# Designing a minibinder against a bacterial ABM domain-containing protein

The binder covers a surface near the C-terminal end of a bacterial ABM domain-containing protein, made up of a helical stretch, the loop after it and neighbouring strands.

Target sequence: MYAVFRETTYAPERPIQDAPEFVEFDRLHAGRPGYRGTVVTDVGDGRHLTMTLWATADDMHAAREALGPAIGKLLGPLMTAPSVLLGTGPVVVNDLLEAAAADGDIR

Starting binder, 94 residues: SELRRRIRELKRLAREILEEVDDEDIAEDMEEFLENADEFAARVERGDSKEPFKLMVRIANDVYDYAENNPLSDRLFDLLKEFTRKLYLLWFGV

Folding the sequences together gives this model.
Amino acid sequence: MYAVFRETTYAPERPIQDAPEFVEFDRLHAGRPGYRGTVVTDVGDGRHLTMTLWATADDMHAAREALGPAIGKLLGPLMTAPSVLLGTGPVVVNDLLEAAAADGDIR
Amino acid sequence: SELRRRIRELKRLAREILEEVDDEDIAEDMEEFLENADEFAARVERGDSKEPFKLMVRIANDVYDYAENNPLSDRLFDLLKEFTRKLYLLWFGV
């Protein structure tokens, strides 16, 4: 499993989860082979930290190439600066999905 | 720098597109790119790219839409596709 960490800055007029362009991008992103999930955290001033999980590094690279037009068309108009690639690498610990899938009574 | 290298390559592609394209709006977009590409790169390096970034998004989307919606020669199509792919990839760093 491979992770990609990015910082993307969006215009602050409204939450990106309500923007139709983001919703459509998220759908296309989730439809890519090897997609395993995304966490997007609003950290203030329009800055968002993103973690995306892929089954393999090859799936991640293929998705980057395939989604370039969708990113430009859908996310570009929402963005105020180029995205920053913070890092990529193999996932060495992932308790997020295992804990949620294994136990539905988390309190 | 890698950003300046990518900008130089995009400028080369823009000049090649200008030689091949008949569409007046796309030619204007390539001229705007060439006039503003170095300032865009400088402002990205300073962390102050908001205004020139909007211009680059508009240019990339115009070229993408043109290439998708018009019958073109193989050479012009390939130039437009390479230009938009490389310009969009600047959004994501190295």

All structures and outcomes here come from computational prediction, and none is measured in a lab. Each candidate is built on and compared with the parent, the best design so far, and its substitutions carry forward only if it improves on that parent. The first parent is the starting binder, which has no reliably predicted placement on the target.

## 1. D65K and V94Q

Here D65K with V94Q lowers predicted binding. One reverses a charge on binder helix 3, and the other makes the C-terminal residue polar. Neither design docks convincingly, so contacts cannot explain the drop.

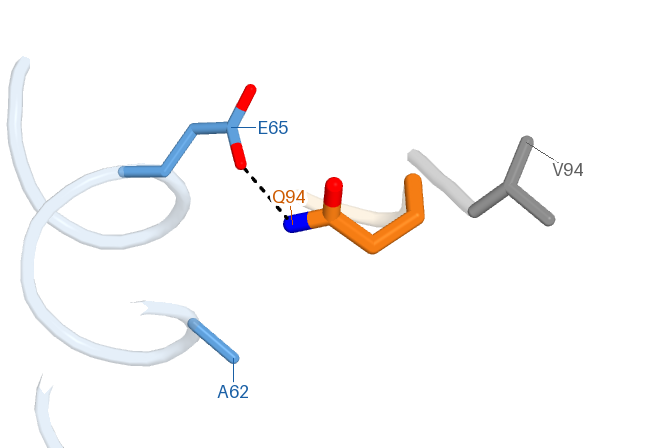
V94Q near target A62 and E65, with the old binder laid onto the new pose, the old side chain gray, the new one orange and target residues blue. In every panel, a dashed line is a polar contact in that particular model; the description keeps to bonds found in a majority of the models.

## 2. F53H and F92T

F53H with F92T counts as a loss for predicted binding. Binder helices 3 and 4 each trade a phenylalanine for a more polar residue. Less hydrophobic surface may be the cost, but the placement is still too uncertain to tell.

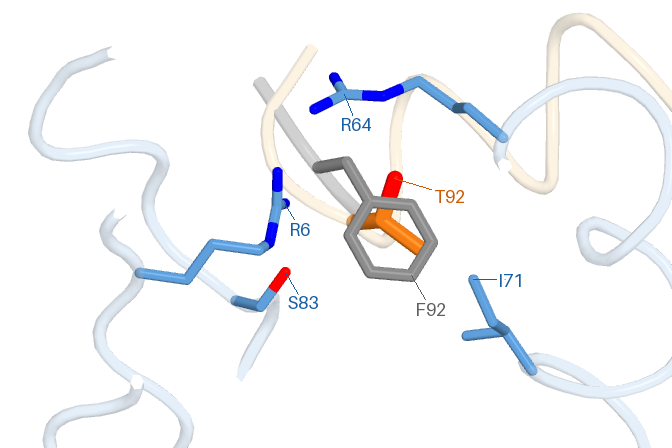
F92T with target R6, R64, I71 and S83.

## 3. K54H and W91L

Checked in silico, K54H with W91L looks like a large binding upgrade. The binder now has a defined pose. H54, on helix 3, hydrogen bonds to the backbone of target M79, and L91, on helix 4, forms a backbone-to-backbone hydrogen bond with target S83. Both side chains are more compact than before and may let the helices settle against the target loop, though their contributions cannot be separated. This candidate becomes the parent.

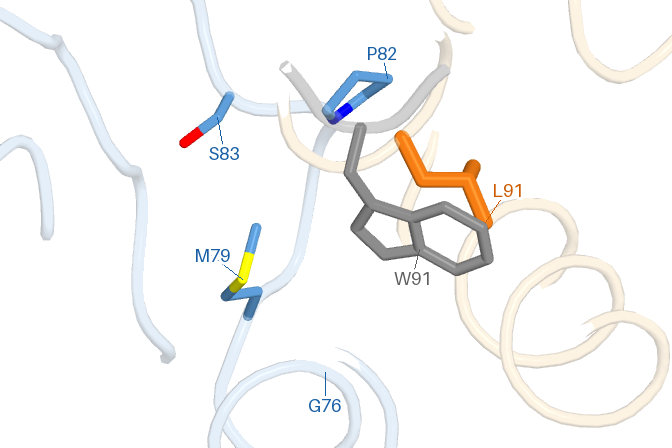
W91L with target G76, M79, P82 and S83.

## 4. K50Y and R85Y

Here K50Y with R85Y weakens modelled binding. Like the lysine, binder Y50 rests against target T80 and shares a backbone hydrogen bond with it. Position 85, on binder helix 4, makes no consistent contact with either residue. The contacts leave the decline unexplained.

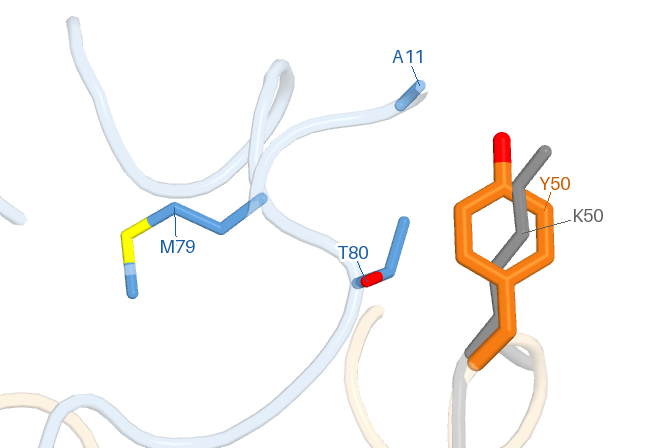
K50Y with target A11, M79 and T80.

## 5. S49H and G93S

S49H with G93S amounts to a heavy loss in predicted binding. On binder helix 3, H49 keeps the serine's hydrogen bond to the target T80 backbone and adds packing against A81 and P82. In the binder's tail, the backbone bond from position 93 moves from target R6 to R64.

Binder V57 gains target G72, but V44 leaves target P82, and K50 and F92 lose their backbone bonds to target T80 and R6. The larger side chains may be displacing their neighbours.

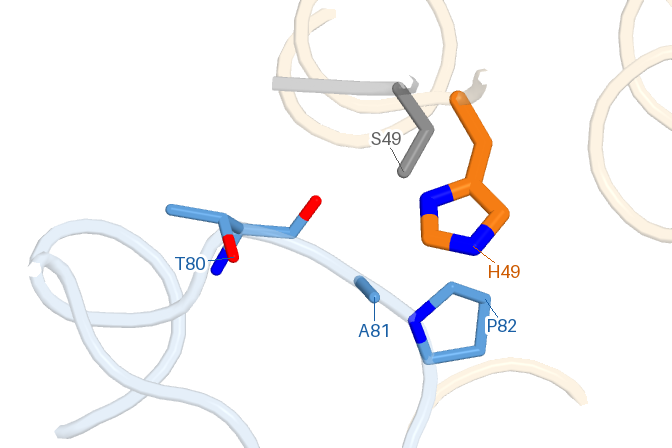
S49H with target T80, A81 and P82.

## 6. H54L and L90A

In silico, H54L with L90A looks like a severe binding downgrade. The binder no longer docks reliably. Leucine's side chain cannot replace the hydrogen bond from H54 to the target M79 backbone, while binder L90 only grazes target P82 in the parent. That points toward H54, although alanine at 90 could also weaken the binder's own packing.

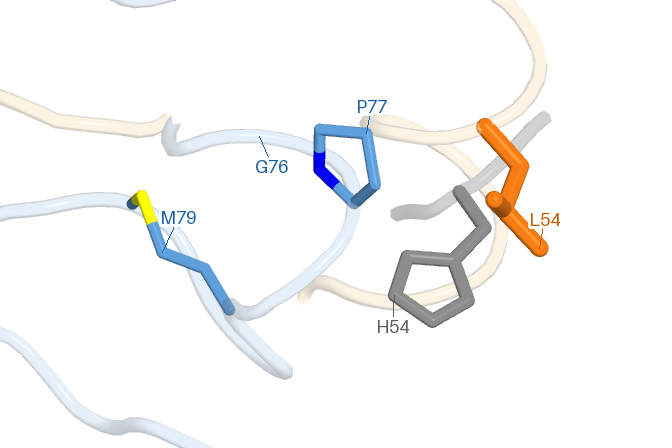
H54L near target G76, P77 and M79, with the variant laid onto the parent's pose.

## 7. K50E and L91W

Here K50E with L91W sharply lowers predicted binding. Binder E50 keeps the lysine's contacts with target T80. W91 retains backbone bonding to target S83 and now lies against I71, G72 and M79. Other binder aromatics gain contacts too, but N61 loses its packing on target G72, and F92 leaves G72 and G76. The bulky tryptophan plausibly crowds F92 off the target helix.

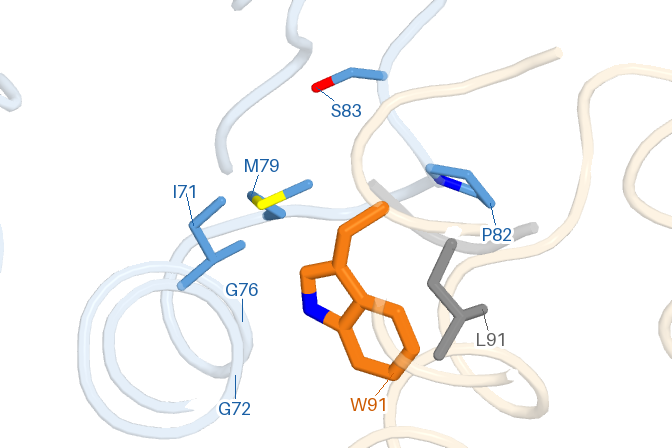
L91W with target I71, G72, G76, M79, P82 and S83.

## 8. Y64A and G93E

Y64A with G93E rates as a major setback for predicted binding. On binder helix 3, alanine gives up the tyrosine's packing against target P69. E93 lies against target L85 in place of glycine's backbone bond to R6. Binder V94 gains target I71, but S49 and F92 lose their bonds to target T80 and R6. Either the missing ring or a less flexible tail could be responsible.

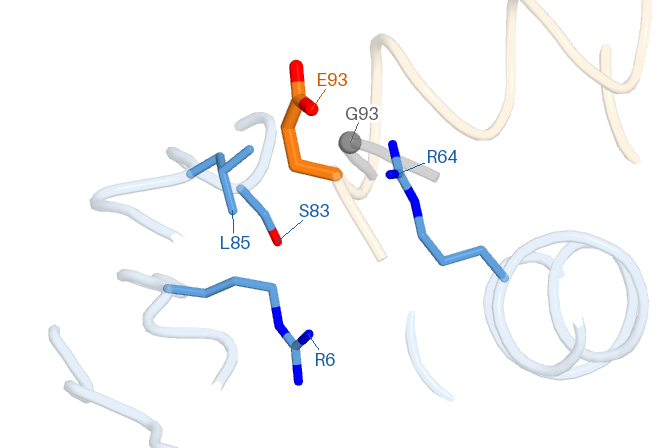
G93E with target R6, R64, S83 and L85.

## 9. D65T and L91S

Checked in silico, D65T with L91S looks much worse for binding. Binder D65 forms a salt bridge with target K73, which neutral threonine only brushes. S91 keeps the backbone bond with target S83 but lacks leucine's hydrophobic bulk. Binder Y88 replaces N61 in packing against target G72, and F92 gains a bond to target S83, apparently without making up the difference.

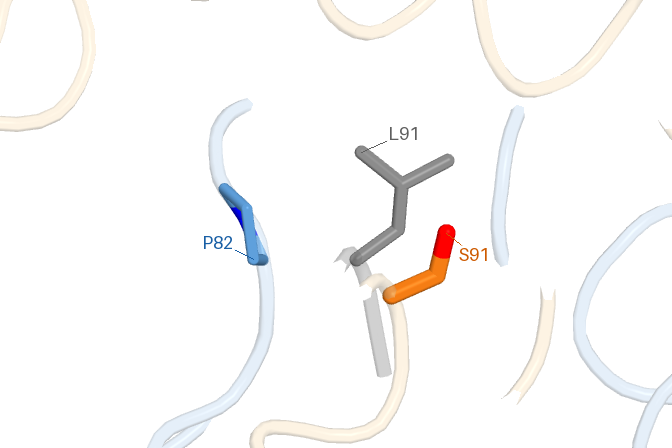
L91S with target P82.

## 10. V57A and V94P

Here V57A with V94P keeps predicted binding about steady. On binder helix 3, A57 loses valine's contact with target G76, which F53 takes up. Where binder V94 makes only glancing contacts, P94 packs against target L85 and bonds through its backbone to R6 and R64. Other contacts shift too, with binder G93 releasing target R6 and F40 leaving target P82. Gains and losses may cancel, and the parent stays.

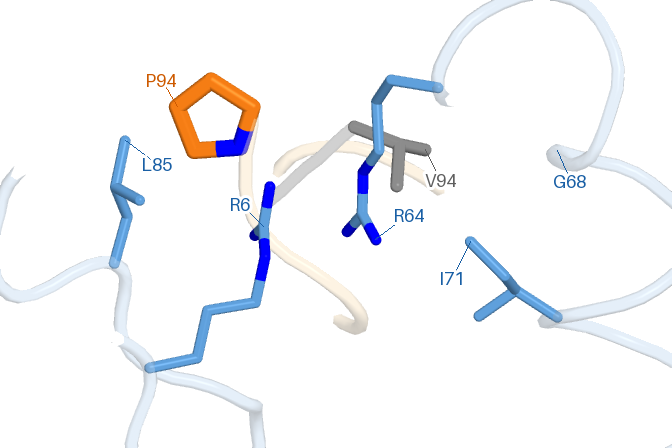
V94P with target R6, R64, G68, I71 and L85.

## 11. F40M and F53V

F40M with F53V counts as a large loss for modelled binding. On binder helix 2, M40 loses the phenylalanine's contact with target P82. Binder F53 spans the target loop from M79 to P82, whereas valine reaches only A81 and P82. Binder V44 also leaves P82, and S49 loses its bond to target T80. Removing both rings probably leaves this loop poorly covered.

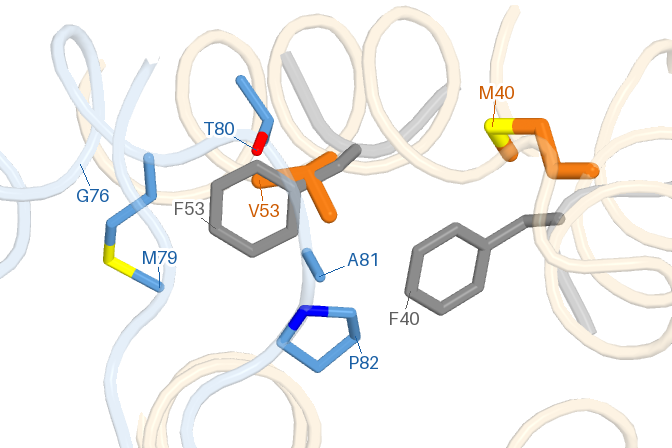
F53V and F40M with target G76, M79, T80, A81 and P82.

## 12. K50E and V94L

In silico, K50E with V94L looks like a binding upgrade. Binder E50 preserves the contacts with target T80, and the longer L94 reaches target I71 for hydrophobic packing that valine scarcely makes. Binder V57 gains target G72, while N61 and F92 release target K73 and R6.

The I71 contact is a plausible source of the gain, though the charge reversal may contribute. The result also suggests that tryptophan is the main problem in candidate 7. Both substitutions enter the parent.

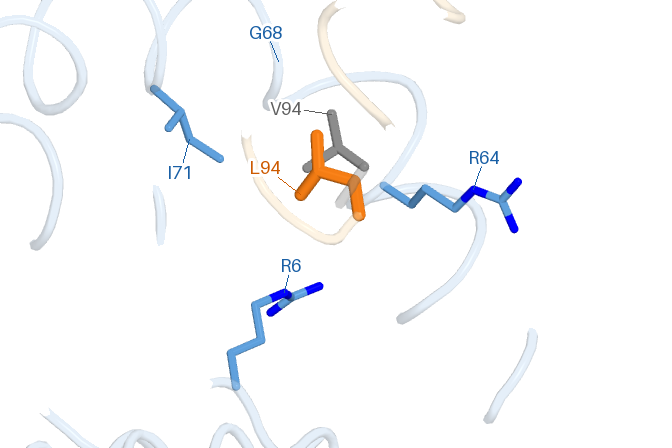
V94L with target R6, R64, G68 and I71.

## 13. Y64H and L89D

Here Y64H with L89D raises predicted binding. Binder H64 keeps a ring against target P69, as tyrosine does. On binder helix 4, D89 gives up leucine's packing against target R64 and makes no lasting contact. A negative charge near that arginine might help at a distance, but the contacts do not account for the improvement. This candidate becomes the parent.

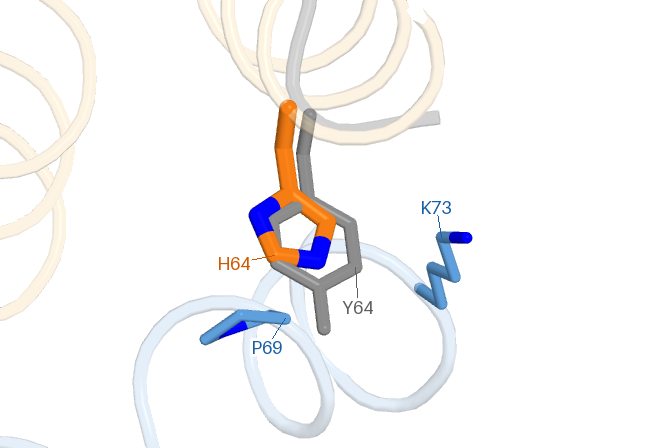
Y64H with target P69 and K73.

## 14. H64I and L94M

H64I with L94M rates as a loss for predicted binding. Binder I64 still meets target P69, but M94 trades target I71 for R64. Binder H54 gains a bond to the target P77 backbone, while V57 and Y88 lose their packing on target G72 and P69. A looser fit along the target helix may explain the decline.

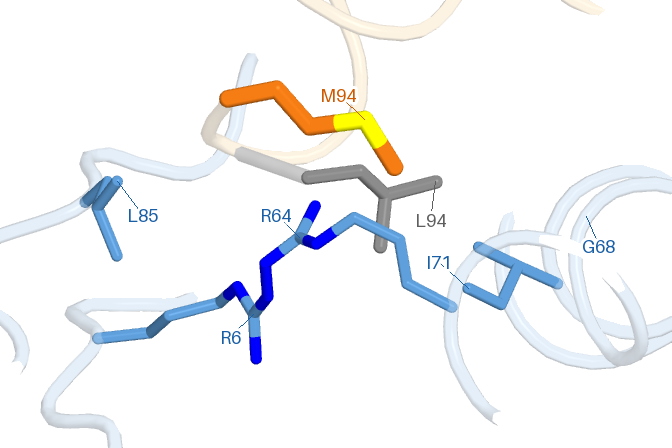
L94M with target R6, R64, G68, I71 and L85.

## 15. F53L and D65Q

Checked in silico, F53L with D65Q looks like a wash for binding. Binder L53 covers target M79 through P82 just as phenylalanine does. Q65 loses the salt bridge to target K73, while binder H54 gains packing and a hydrogen bond at target P77. Neither the ring nor the salt bridge seems indispensable here. The parent is unchanged.

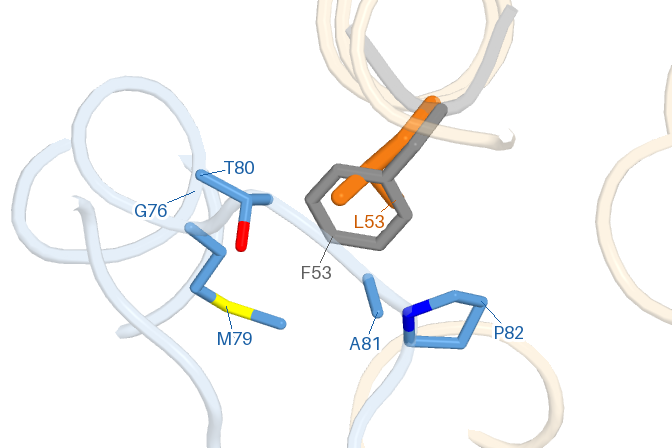
F53L with target G76, M79, T80, A81 and P82.

## 16. F40L and V44Y

Here F40L with V44Y reduces expected binding. Both sit on binder helix 2 and contact target P82 in the parent. Y44 still does, but L40 does not, and binder S49 loses its bond to target T80. Moving the aromatic ring one turn along the helix seems to fit the proline's surroundings less well.

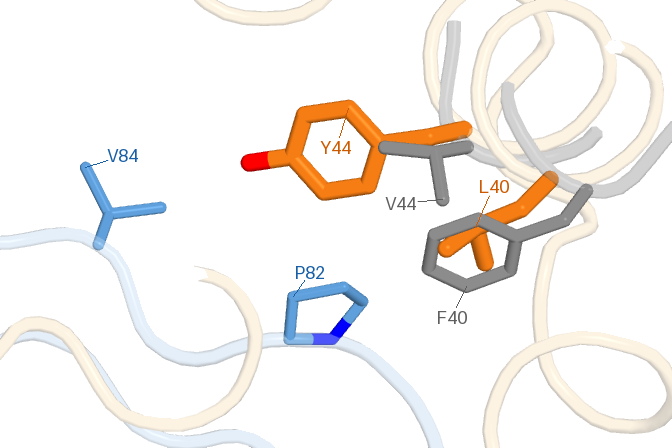
V44Y and F40L with target P82 and V84.

## 17. S49H and L90W

S49H with L90W amounts to a steep loss in predicted binding. Binder H49 keeps its bond to target T80 and adds packing on A81, while W90, like leucine, only skims target P82 and S83. Binder position 50 loses its backbone bond with T80, as in candidate 5. The repeat suggests that histidine at 49 disturbs its neighbour, though it is never tested alone.

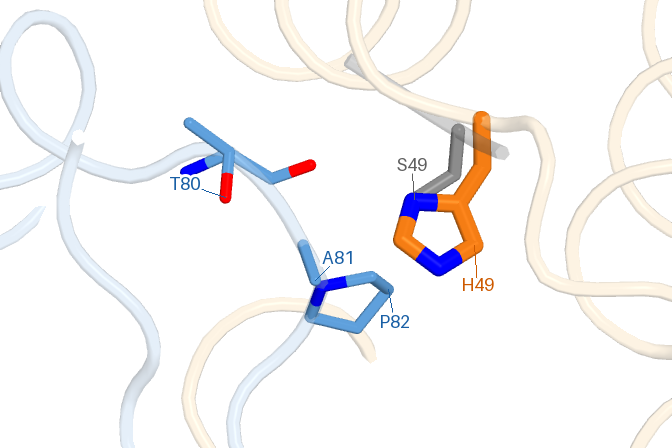
S49H with target T80, A81 and P82.

## 18. E50R and F53I

In silico, E50R with F53I looks like a large binding downgrade. Binder R50 keeps its target T80 contacts and adds a salt bridge to target E13. I53 still spans target M79 through P82, and H54 gains a bond to target P77, but binder F40 leaves P82. The contacts explain little of so large a drop. Isoleucine, like valine, branches close to the backbone and may fit position 53 less well than leucine or phenylalanine.

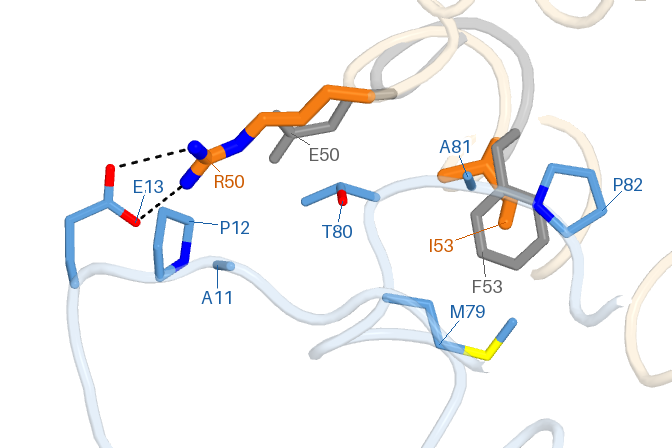
F53I and E50R with target A11, P12, E13, M79, T80, A81 and P82.

## The resulting design

Candidate 13 is the best overall, carrying K50E, K54H, Y64H, L89D, W91L and V94L. It has a confidently modelled interface and is predicted to bind far better than the start.

Final sequence: SELRRRIRELKRLAREILEEVDDEDIAEDMEEFLENADEFAARVERGDSEEPFHLMVRIANDVHDYAENNPLSDRLFDLLKEFTRKLYDLLFGL

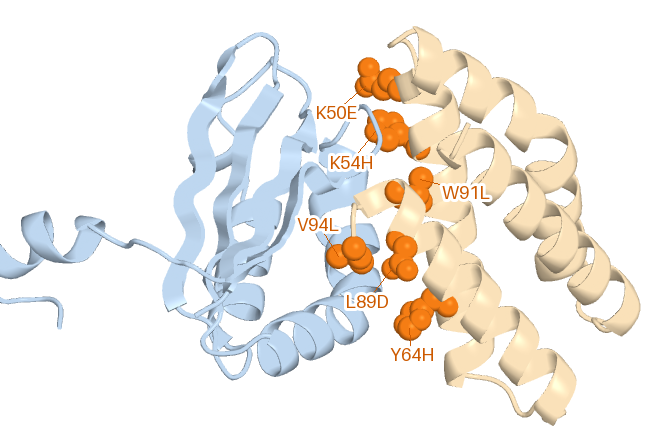
The whole final complex, with the target pale blue, the binder pale orange and side chains that differ from the start as orange spheres.

## What this target wants

The predictions favor hydrophobic cover and backbone hydrogen bonds along the target's M79–S83 loop. Binder F40 and V44 meet target P82, and phenylalanine or leucine at 53 spans the loop. Serine at 49 and histidine at 54 bond to the target backbone at T80 and M79. Binder E50 and L91 pair backbone to backbone with target T80 and S83.

Along the target helix, they favor close packing: binder V57, N61 and F92 around the exposed glycines, H64 and Y88 against target P69, and leucine at 94 against target I71. Binder G93 bonds to target R6, and D89 is accepted without a direct contact. The salt bridge from binder D65 to target K73 appears replaceable.

The predictions disfavor histidine at binder position 49, valine or isoleucine at 53, leucine at 54, tryptophan or serine at 91, and replacing F40 or G93. Because substitutions come in pairs, each of these is an inference. Added contacts alone are a poor guide, since several candidates gain them while their predicted binding falls.